Engineer: The target is small ribosomal subunit protein bS6 from an Omnitrophica bacterium: MPAYEAMIIFRPGLGEEEQKARVSEVENILKENQAALQSSQVFGKRRLAYEINKYKEGLYYLINFSASGGAAVSRLKAACNINENVLRVLVVKKEAKSG

The starting nanobody, numbered sequentially along its chain, is: EVQLVESGGGVVQPGGSLRLSCVASRISVEYGFLAWYRQTPGNQRDWLATIIPGGYTTYADSVKGRFTVSRDNAKNTVYLQMNSLRPEDTALYYCRDLFGGYWGQGTLVTVSS

Predicted starting complex, target first:
Amino acid sequence: MPAYEAMIIFRPGLGEEEQKARVSEVENILKENQAALQSSQVFGKRRLAYEINKYKEGLYYLINFSASGGAAVSRLKAACNINENVLRVLVVKKEAKSG
Amino acid sequence: EVQLVESGGGVVQPGGSLRLSCVASRISVEYGFLAWYRQTPGNQRDWLATIIPGGYTTYADSVKGRFTVSRDNAKNTVYLQMNSLRPEDTALYYCRDLFGGYWGQGTLVTVSS
Repeated sequence: MPAYEAMIIFRPGLGEEEQKARVSEVENILKENQAALQSSQVFGKRRLAYEINKYKEGLYYLINFSASGGAAVSRLKAACNINENVLRVLVVKKEAKSG
Repeated sequence: EVQLVESGGGVVQPGGSLRLSCVASRISVEYGFLAWYRQTPGNQRDWLATIIPGGYTTYADSVKGRFTVSRDNAKNTVYLQMNSLRPEDTALYYCRDLFGGYWGQGTLVTVSS
């Protein structure tokens, strides 16, 4: 099953409870679309390489998962694109099998 | 516009080492999401490694333990140190700005006996 790493940047004004809720939403989208979660980690606020929607910082979140086909990735991207709390979603397809 | 220029490719023997460089313009490697990919003929580009702000790195299983990504913020450069090279590592190697979606032109690595 192909493995993926999604890097999601949330707007910087989220409190801890809001962060947990936003992370849970992402995790649930993946689980509902037959993805197996491997890791889910918030790295905190960081400066952005360039400005997005006048924000110069963002809350960085990384999630690693595996999924068959493209549905989980497509659903995640679609949900993030309409989510006002998400500044950017980036998905990297990793190798399908280990070394 | 963001520009990424890879260099350091060449011909090496199996077991050898090579360090690739990716010099970035109009994006800070310190605050950027940078990745290395490679491509063999007839195949899509395969992800190898990512480095993000704060120095977190991840690697594809096929290169873990052999390849190391690093950066030099003063030179605005990302490196890929490749050790224990194998013939199957022969490929065109690309640097990518994941955030903006920009690619470099690539640098060719050939591992042959």

Analyst: All structures and effects on binding here are model predictions, and none has been measured.

Engineer: The binder's I27, in CDR1, rests against the target's A49 and Y50. Does I27F improve or worsen binding?

Analyst: It is predicted to worsen it. The variant has no reliable pose, so I can't describe its contacts. A rigid aromatic ring may fit this target loop less well than isoleucine does.

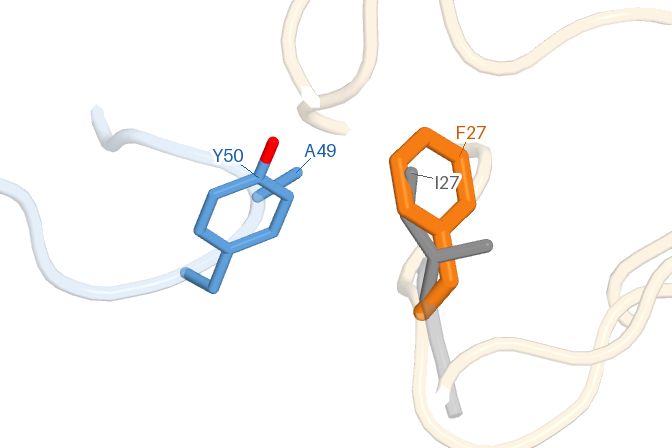
I27F beside the target's A49 and Y50, with the old side chain gray, the new one orange and target residues blue. The close-ups each come from a single predicted structure, whose polar contacts are dashed; some don't hold up in repeat predictions, and the text doesn't count them.

Engineer: In CDR2, P53 lies against the target's R46 and Y60. Does P53W show enhanced affinity over the starting design?

Analyst: No, predicted affinity is diminished, and the binder's placement becomes uncertain. Tryptophan is much larger and removes proline's constraint on the backbone, and either change could unsettle the loop.

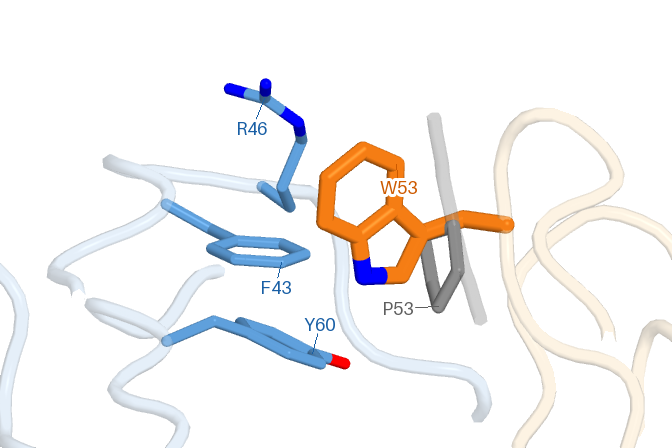
P53W with the target's F43, R46 and Y60.

Engineer: The binder's T50 only grazes the target's M7, while P53 meets the target's R46 and Y60. Does T50V+P53Y make a better or a worse binder?

Analyst: A worse one, as modelled, without a dependable pose. Losing threonine's hydroxyl or exchanging proline for a bulky ring could be responsible, but this variant can't separate them. The starting design stays.

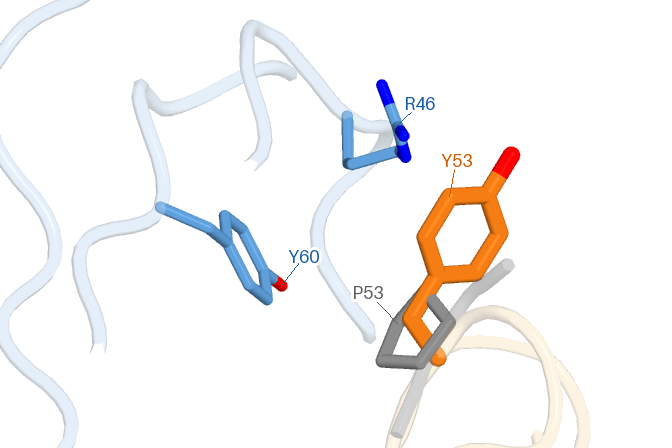
The P53Y replacement with the target's R46 and Y60.

Engineer: T58 in CDR2 touches and hydrogen-bonds to the target's E5. Is T58S bad news for binding?

Analyst: No, good news: predicted binding rises, and this becomes the best design so far. Serine keeps the bond to E5, and the binder's Y56 now bonds to E5 too. Hydrogen bonds from the binder's S62 to the target's E95, and from its G100 backbone to the target's Y50, are lost. Removing the methyl may let both hydroxyls approach the carboxylate.

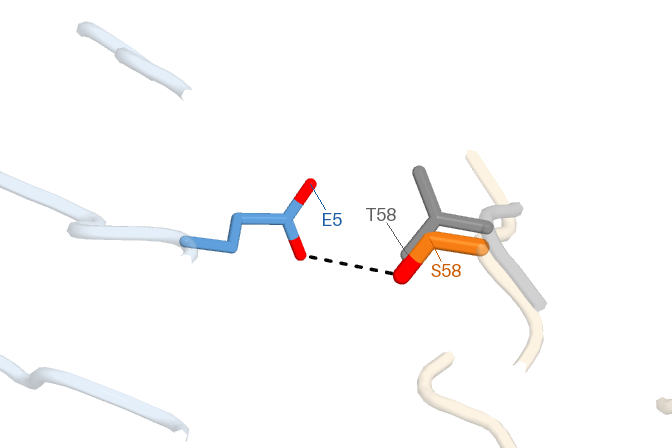
T58S with the target's E5.

Engineer: With S58 in place, the binder's I27 still touches the target's A49 and Y50. Does I27L help or hurt?

Analyst: It is expected to hurt. Leucine reaches Y50 but loses A49, although the binder's S62 regains a bond to the target's E95 and its L98 touches the target's M7. Since phenylalanine also fared worse, isoleucine's shape, branched close to the backbone, may matter more than hydrophobicity alone.

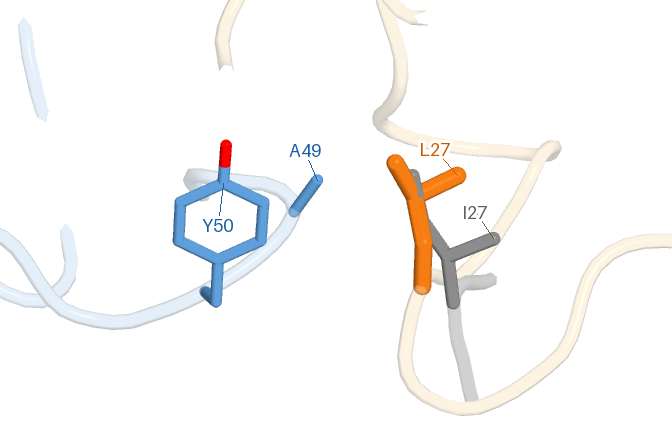
I27L with the target's A49 and Y50.

Engineer: The binder's S58 hydrogen-bonds to the target's E5, and D97 in CDR3 to the target's Y50. Does S58I+D97N enhance affinity over the best design so far?

Analyst: No, computed affinity is greatly diminished, and no trustworthy pose emerges. Isoleucine can't hydrogen-bond through its side chain, and asparagine lacks aspartate's charge, making it a weaker acceptor. Either could be costly, and I can't apportion the loss.

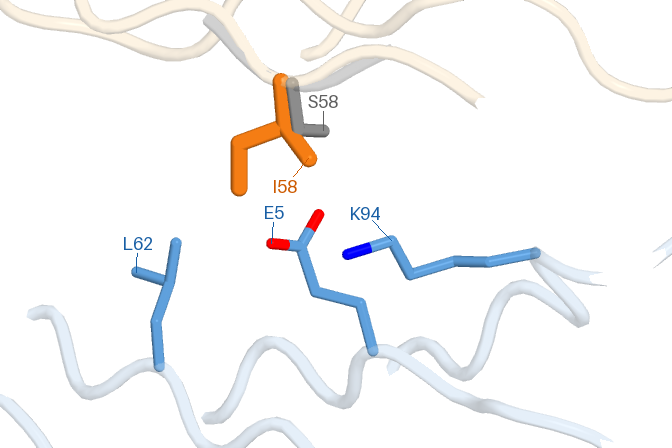
S58I, with the variant laid onto the earlier design's pose, near the target's E5, L62 and K94.

Engineer: F99 in CDR3 nestles among the target's I9, Y50, I52 and R88. Is the binder better or worse with F99L?

Analyst: Neither; it is predicted to stay comparable, so F99 remains. Leucine keeps Y50 and I52, loses I9, and meets R88 through a backbone hydrogen bond. Elsewhere, the binder's D61 engages the target's K94 and E95, and its G100 bonds to Y50 again, while its L98 leaves the target's V92. This largely hydrophobic patch seems not to require a ring.

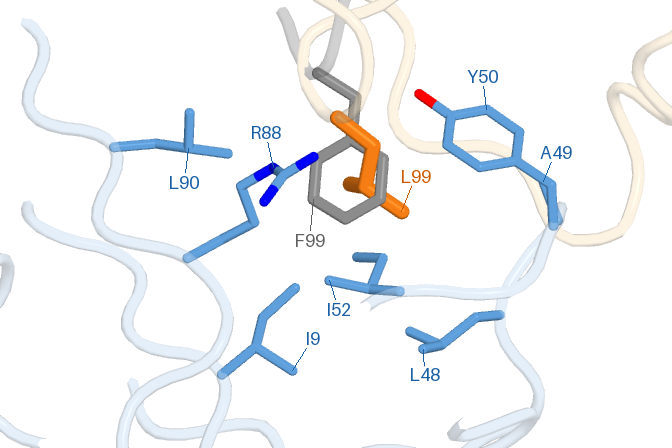
F99L among the target's I9, L48, A49, Y50, I52, R88 and L90.

Engineer: Does binding suffer with D97I, which replaces the binder aspartate that hydrogen-bonds to the target's Y50?

Analyst: Yes, predicted binding suffers badly, and the complex can't be placed with confidence. Isoleucine offers no acceptor for a tyrosine hydroxyl. The carboxylate probably anchors Y50 or supports CDR3's shape. That would also fit S58I+D97N, though it doesn't establish the cause there.

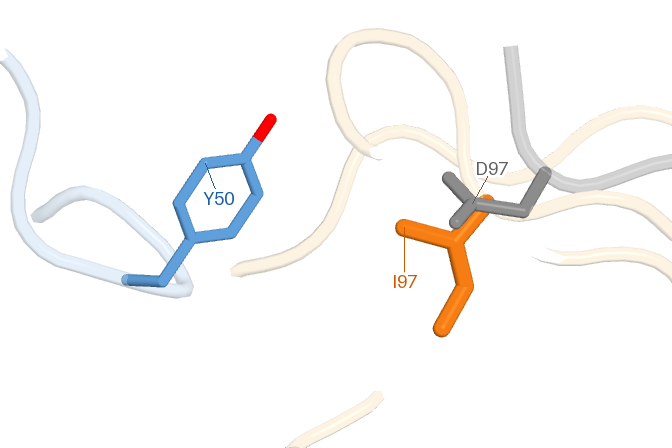
D97I with the target's Y50.

Engineer: Back to the binder's F99, against the target's I9, Y50, I52 and R88. Can you tell me whether F99M improves or worsens binding?

Analyst: Neither; it looks neutral in the model, and phenylalanine stays. Methionine holds I9, Y50 and I52 but not R88, and the binder's I27 slips off Y50. As with leucine, a sizeable nonpolar side chain appears to be enough.

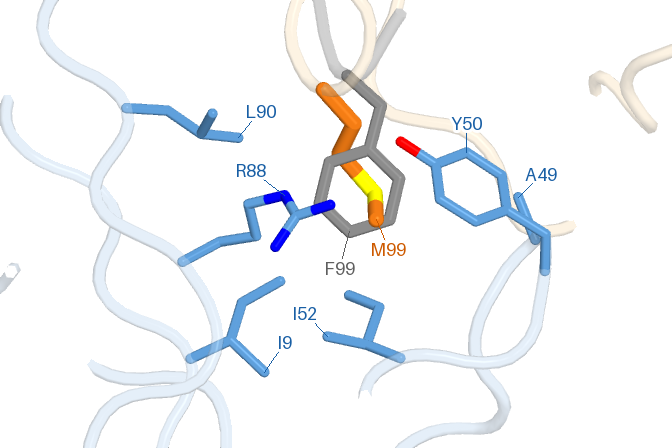
F99M among the target's I9, A49, Y50, I52, R88 and L90.

Engineer: Does P53L, at the binder proline lying against the target's R46 and Y60, give enhanced affinity?

Analyst: No, it is predicted to be diminished. Leucine touches both residues, the binder's F99 adds contact with the target's A49, and its G100 backbone bonds to the target's Y50. Those contacts don't explain the drop. Proline's compactness or its hold on the loop may be what counts.

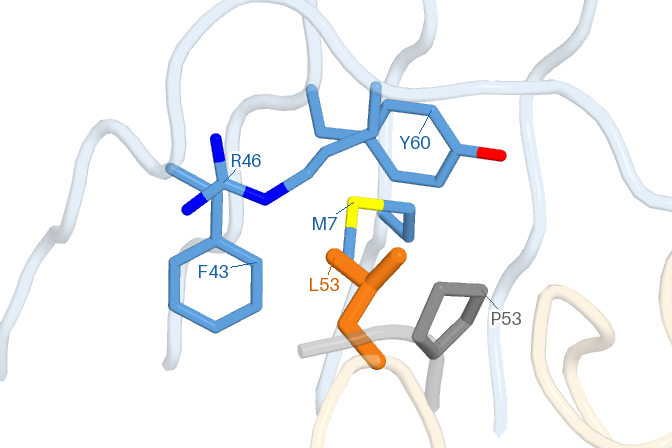
P53L with the target's M7, F43, R46 and Y60.

Engineer: Y31 in CDR1 lies on the target's R47 and A49, with a backbone-to-backbone hydrogen bond to A49. Does Y31E make a better or a worse binder?

Analyst: A worse binder, by prediction, so tyrosine stays. Glutamate still touches both residues and forms a salt bridge with R47, but the backbone bond to A49 disappears. The binder's F99 gains a backbone bond to the target's R88, and its L98 loses the target's V92. An exposed salt bridge on a flexible side chain may not repay those losses.

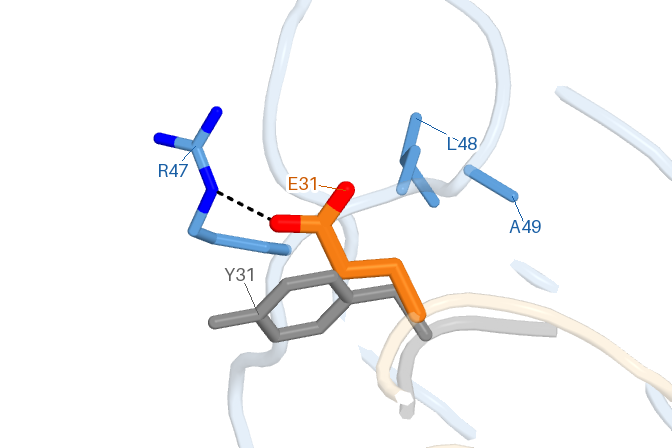
Y31E with the target's R47, L48 and A49.

Engineer: Next door, the binder's G32 just brushes the target's A49. Is G32A bad news?

Analyst: No, computed binding rises, and T58S+G32A is now the best design so far. Alanine also makes little contact with A49. The binder's D97 now rests against the target's Y50 and its D61 forms a backbone hydrogen bond with the target's E95, while its Y31 loses the backbone bond to A49. The benefit is probably indirect, perhaps because alanine restricts CDR1 more than glycine does.

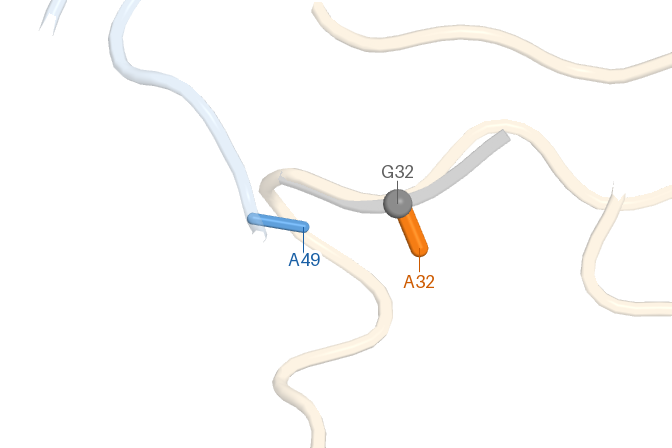
G32A with the target's A49.

Engineer: In this design, the binder's P53 sits against the target's Y60. Does P53L improve or worsen binding here?

Analyst: It worsens predicted binding here too. Leucine touches the target's R46 as well as Y60, but the new D61 and D97 contacts that came with A32 vanish. The larger side chain may shift the binder enough to cost it contacts elsewhere.

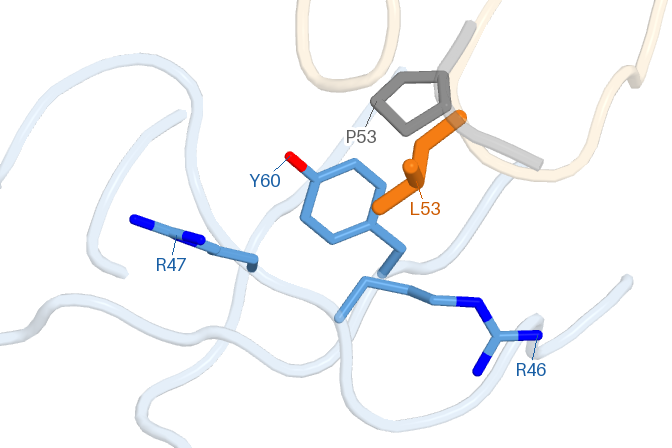
P53L with the target's R46, R47 and Y60.

Engineer: G100 in CDR3 has only marginal contact with the target's Y50. Does the G100V variant show enhanced affinity?

Analyst: No, modelled affinity is comparable, and glycine is kept. Valine does settle against Y50, but the binder's I27 loses the target's A49 and its D61 loses the bond to the target's E95. The gain and losses may cancel.

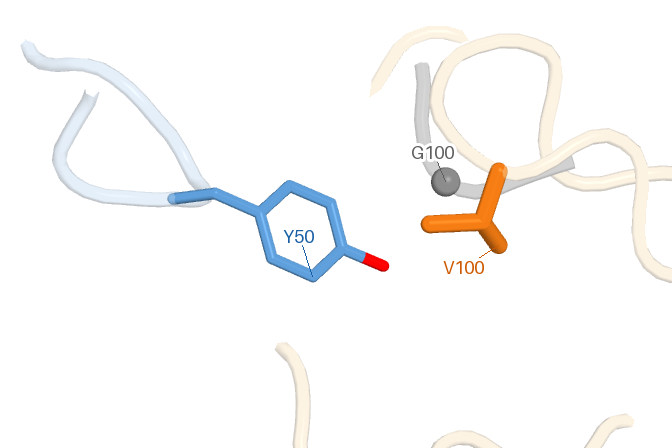
G100V with the target's Y50.

Engineer: The binder's Y31 touches the target's R47 and A49, and F33, also in CDR1, covers the target's M7, I9, Y60 and L90. Is Y31D+F33I a better or a worse binder?

Analyst: A far better binder in the predictions, and both replacements join the best design so far. D31 keeps both contacts and forms a salt bridge with R47, as does the binder's E30. I33 retains only M7 and Y60. The binder's Y102 gains the target's Y50, while its D61 loses the bond to the target's E95.

Engineer: Which replacement is responsible?

Analyst: Neither appears alone, so I can't say. Paired carboxylates may hold the arginine well, and a smaller residue at 33 may seat the loop better. Y31E also bridged to R47 in an earlier design and fared worse, so a salt bridge is no guarantee.

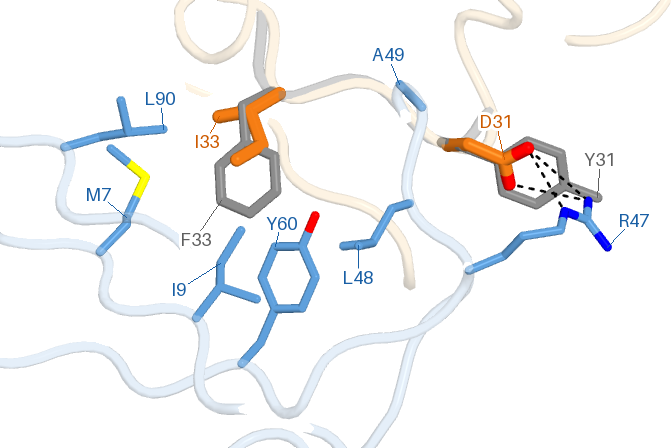
Y31D+F33I with the target's M7, I9, R47, L48, A49, Y60 and L90.

Engineer: The binder's P53 now touches the target's R46 and Y60 and has a backbone hydrogen bond with R46. Is P53Y bad news for binding?

Analyst: Yes, predicted binding falls sharply. Tyrosine still touches R46 but loses the hydrogen bond and Y60, and the binder's F99 picks up the target's L48. As with leucine and tryptophan, extra bulk or the loss of proline's rigidity is the likely cost.

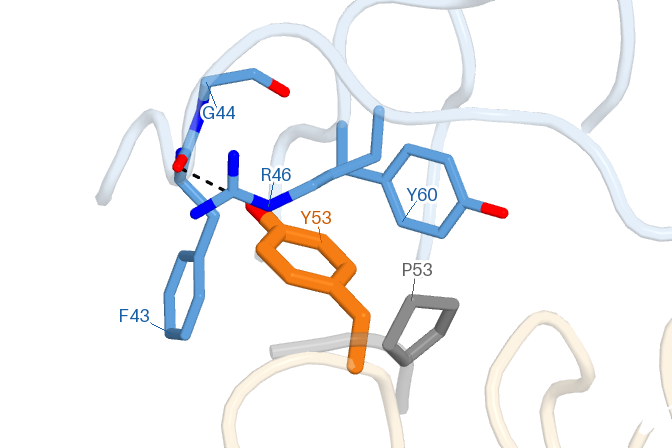
P53Y with the target's F43, G44, R46 and Y60.

Engineer: Which design is best overall?

Analyst: Y31D+G32A+F33I+T58S, which has a confidently modelled interface and is predicted to bind far better than the start: EVQLVESGGGVVQPGGSLRLSCVASRISVEDAILAWYRQTPGNQRDWLATIIPGGYTSYADSVKGRFTVSRDNAKNTVYLQMNSLRPEDTALYYCRDLFGGYWGQGTLVTVSS

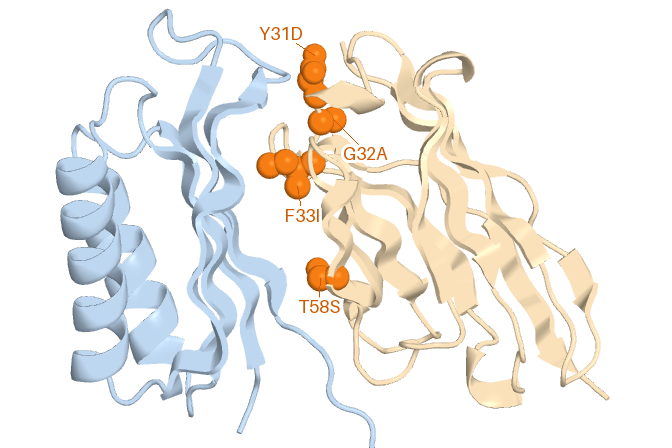
The whole final complex, with the target pale blue, the binder pale orange and side chains that differ from the start as orange spheres.

Engineer: What does this target want from a binder?

Analyst: The predictions favor nonpolar cover for its strands, with binder I33 on M7 and Y60, binder I52 and Y56 on F43 and L62, and binder W47 and L98 on V92. They also favor surrounding the target's Y50 with the binder's V2, I27, D97, F99 and Y102. Position 99 accepts phenylalanine, leucine or methionine, whereas 27 prefers isoleucine to leucine or phenylalanine.

For polar partners, they favor aspartate at 97 for the target's Y50, and hydroxyls at 56 and 58 for its E5, with serine ahead of threonine at 58. The binder's E30 and D31 pair with the target's R47, though D31 is supported only together with I33. Alanine at 32 and proline at 53 are preferred, possibly for loop shape.

The predictions argue against larger residues at 53, against a nonpolar residue at 97, and against assuming that an added contact or salt bridge makes a better design.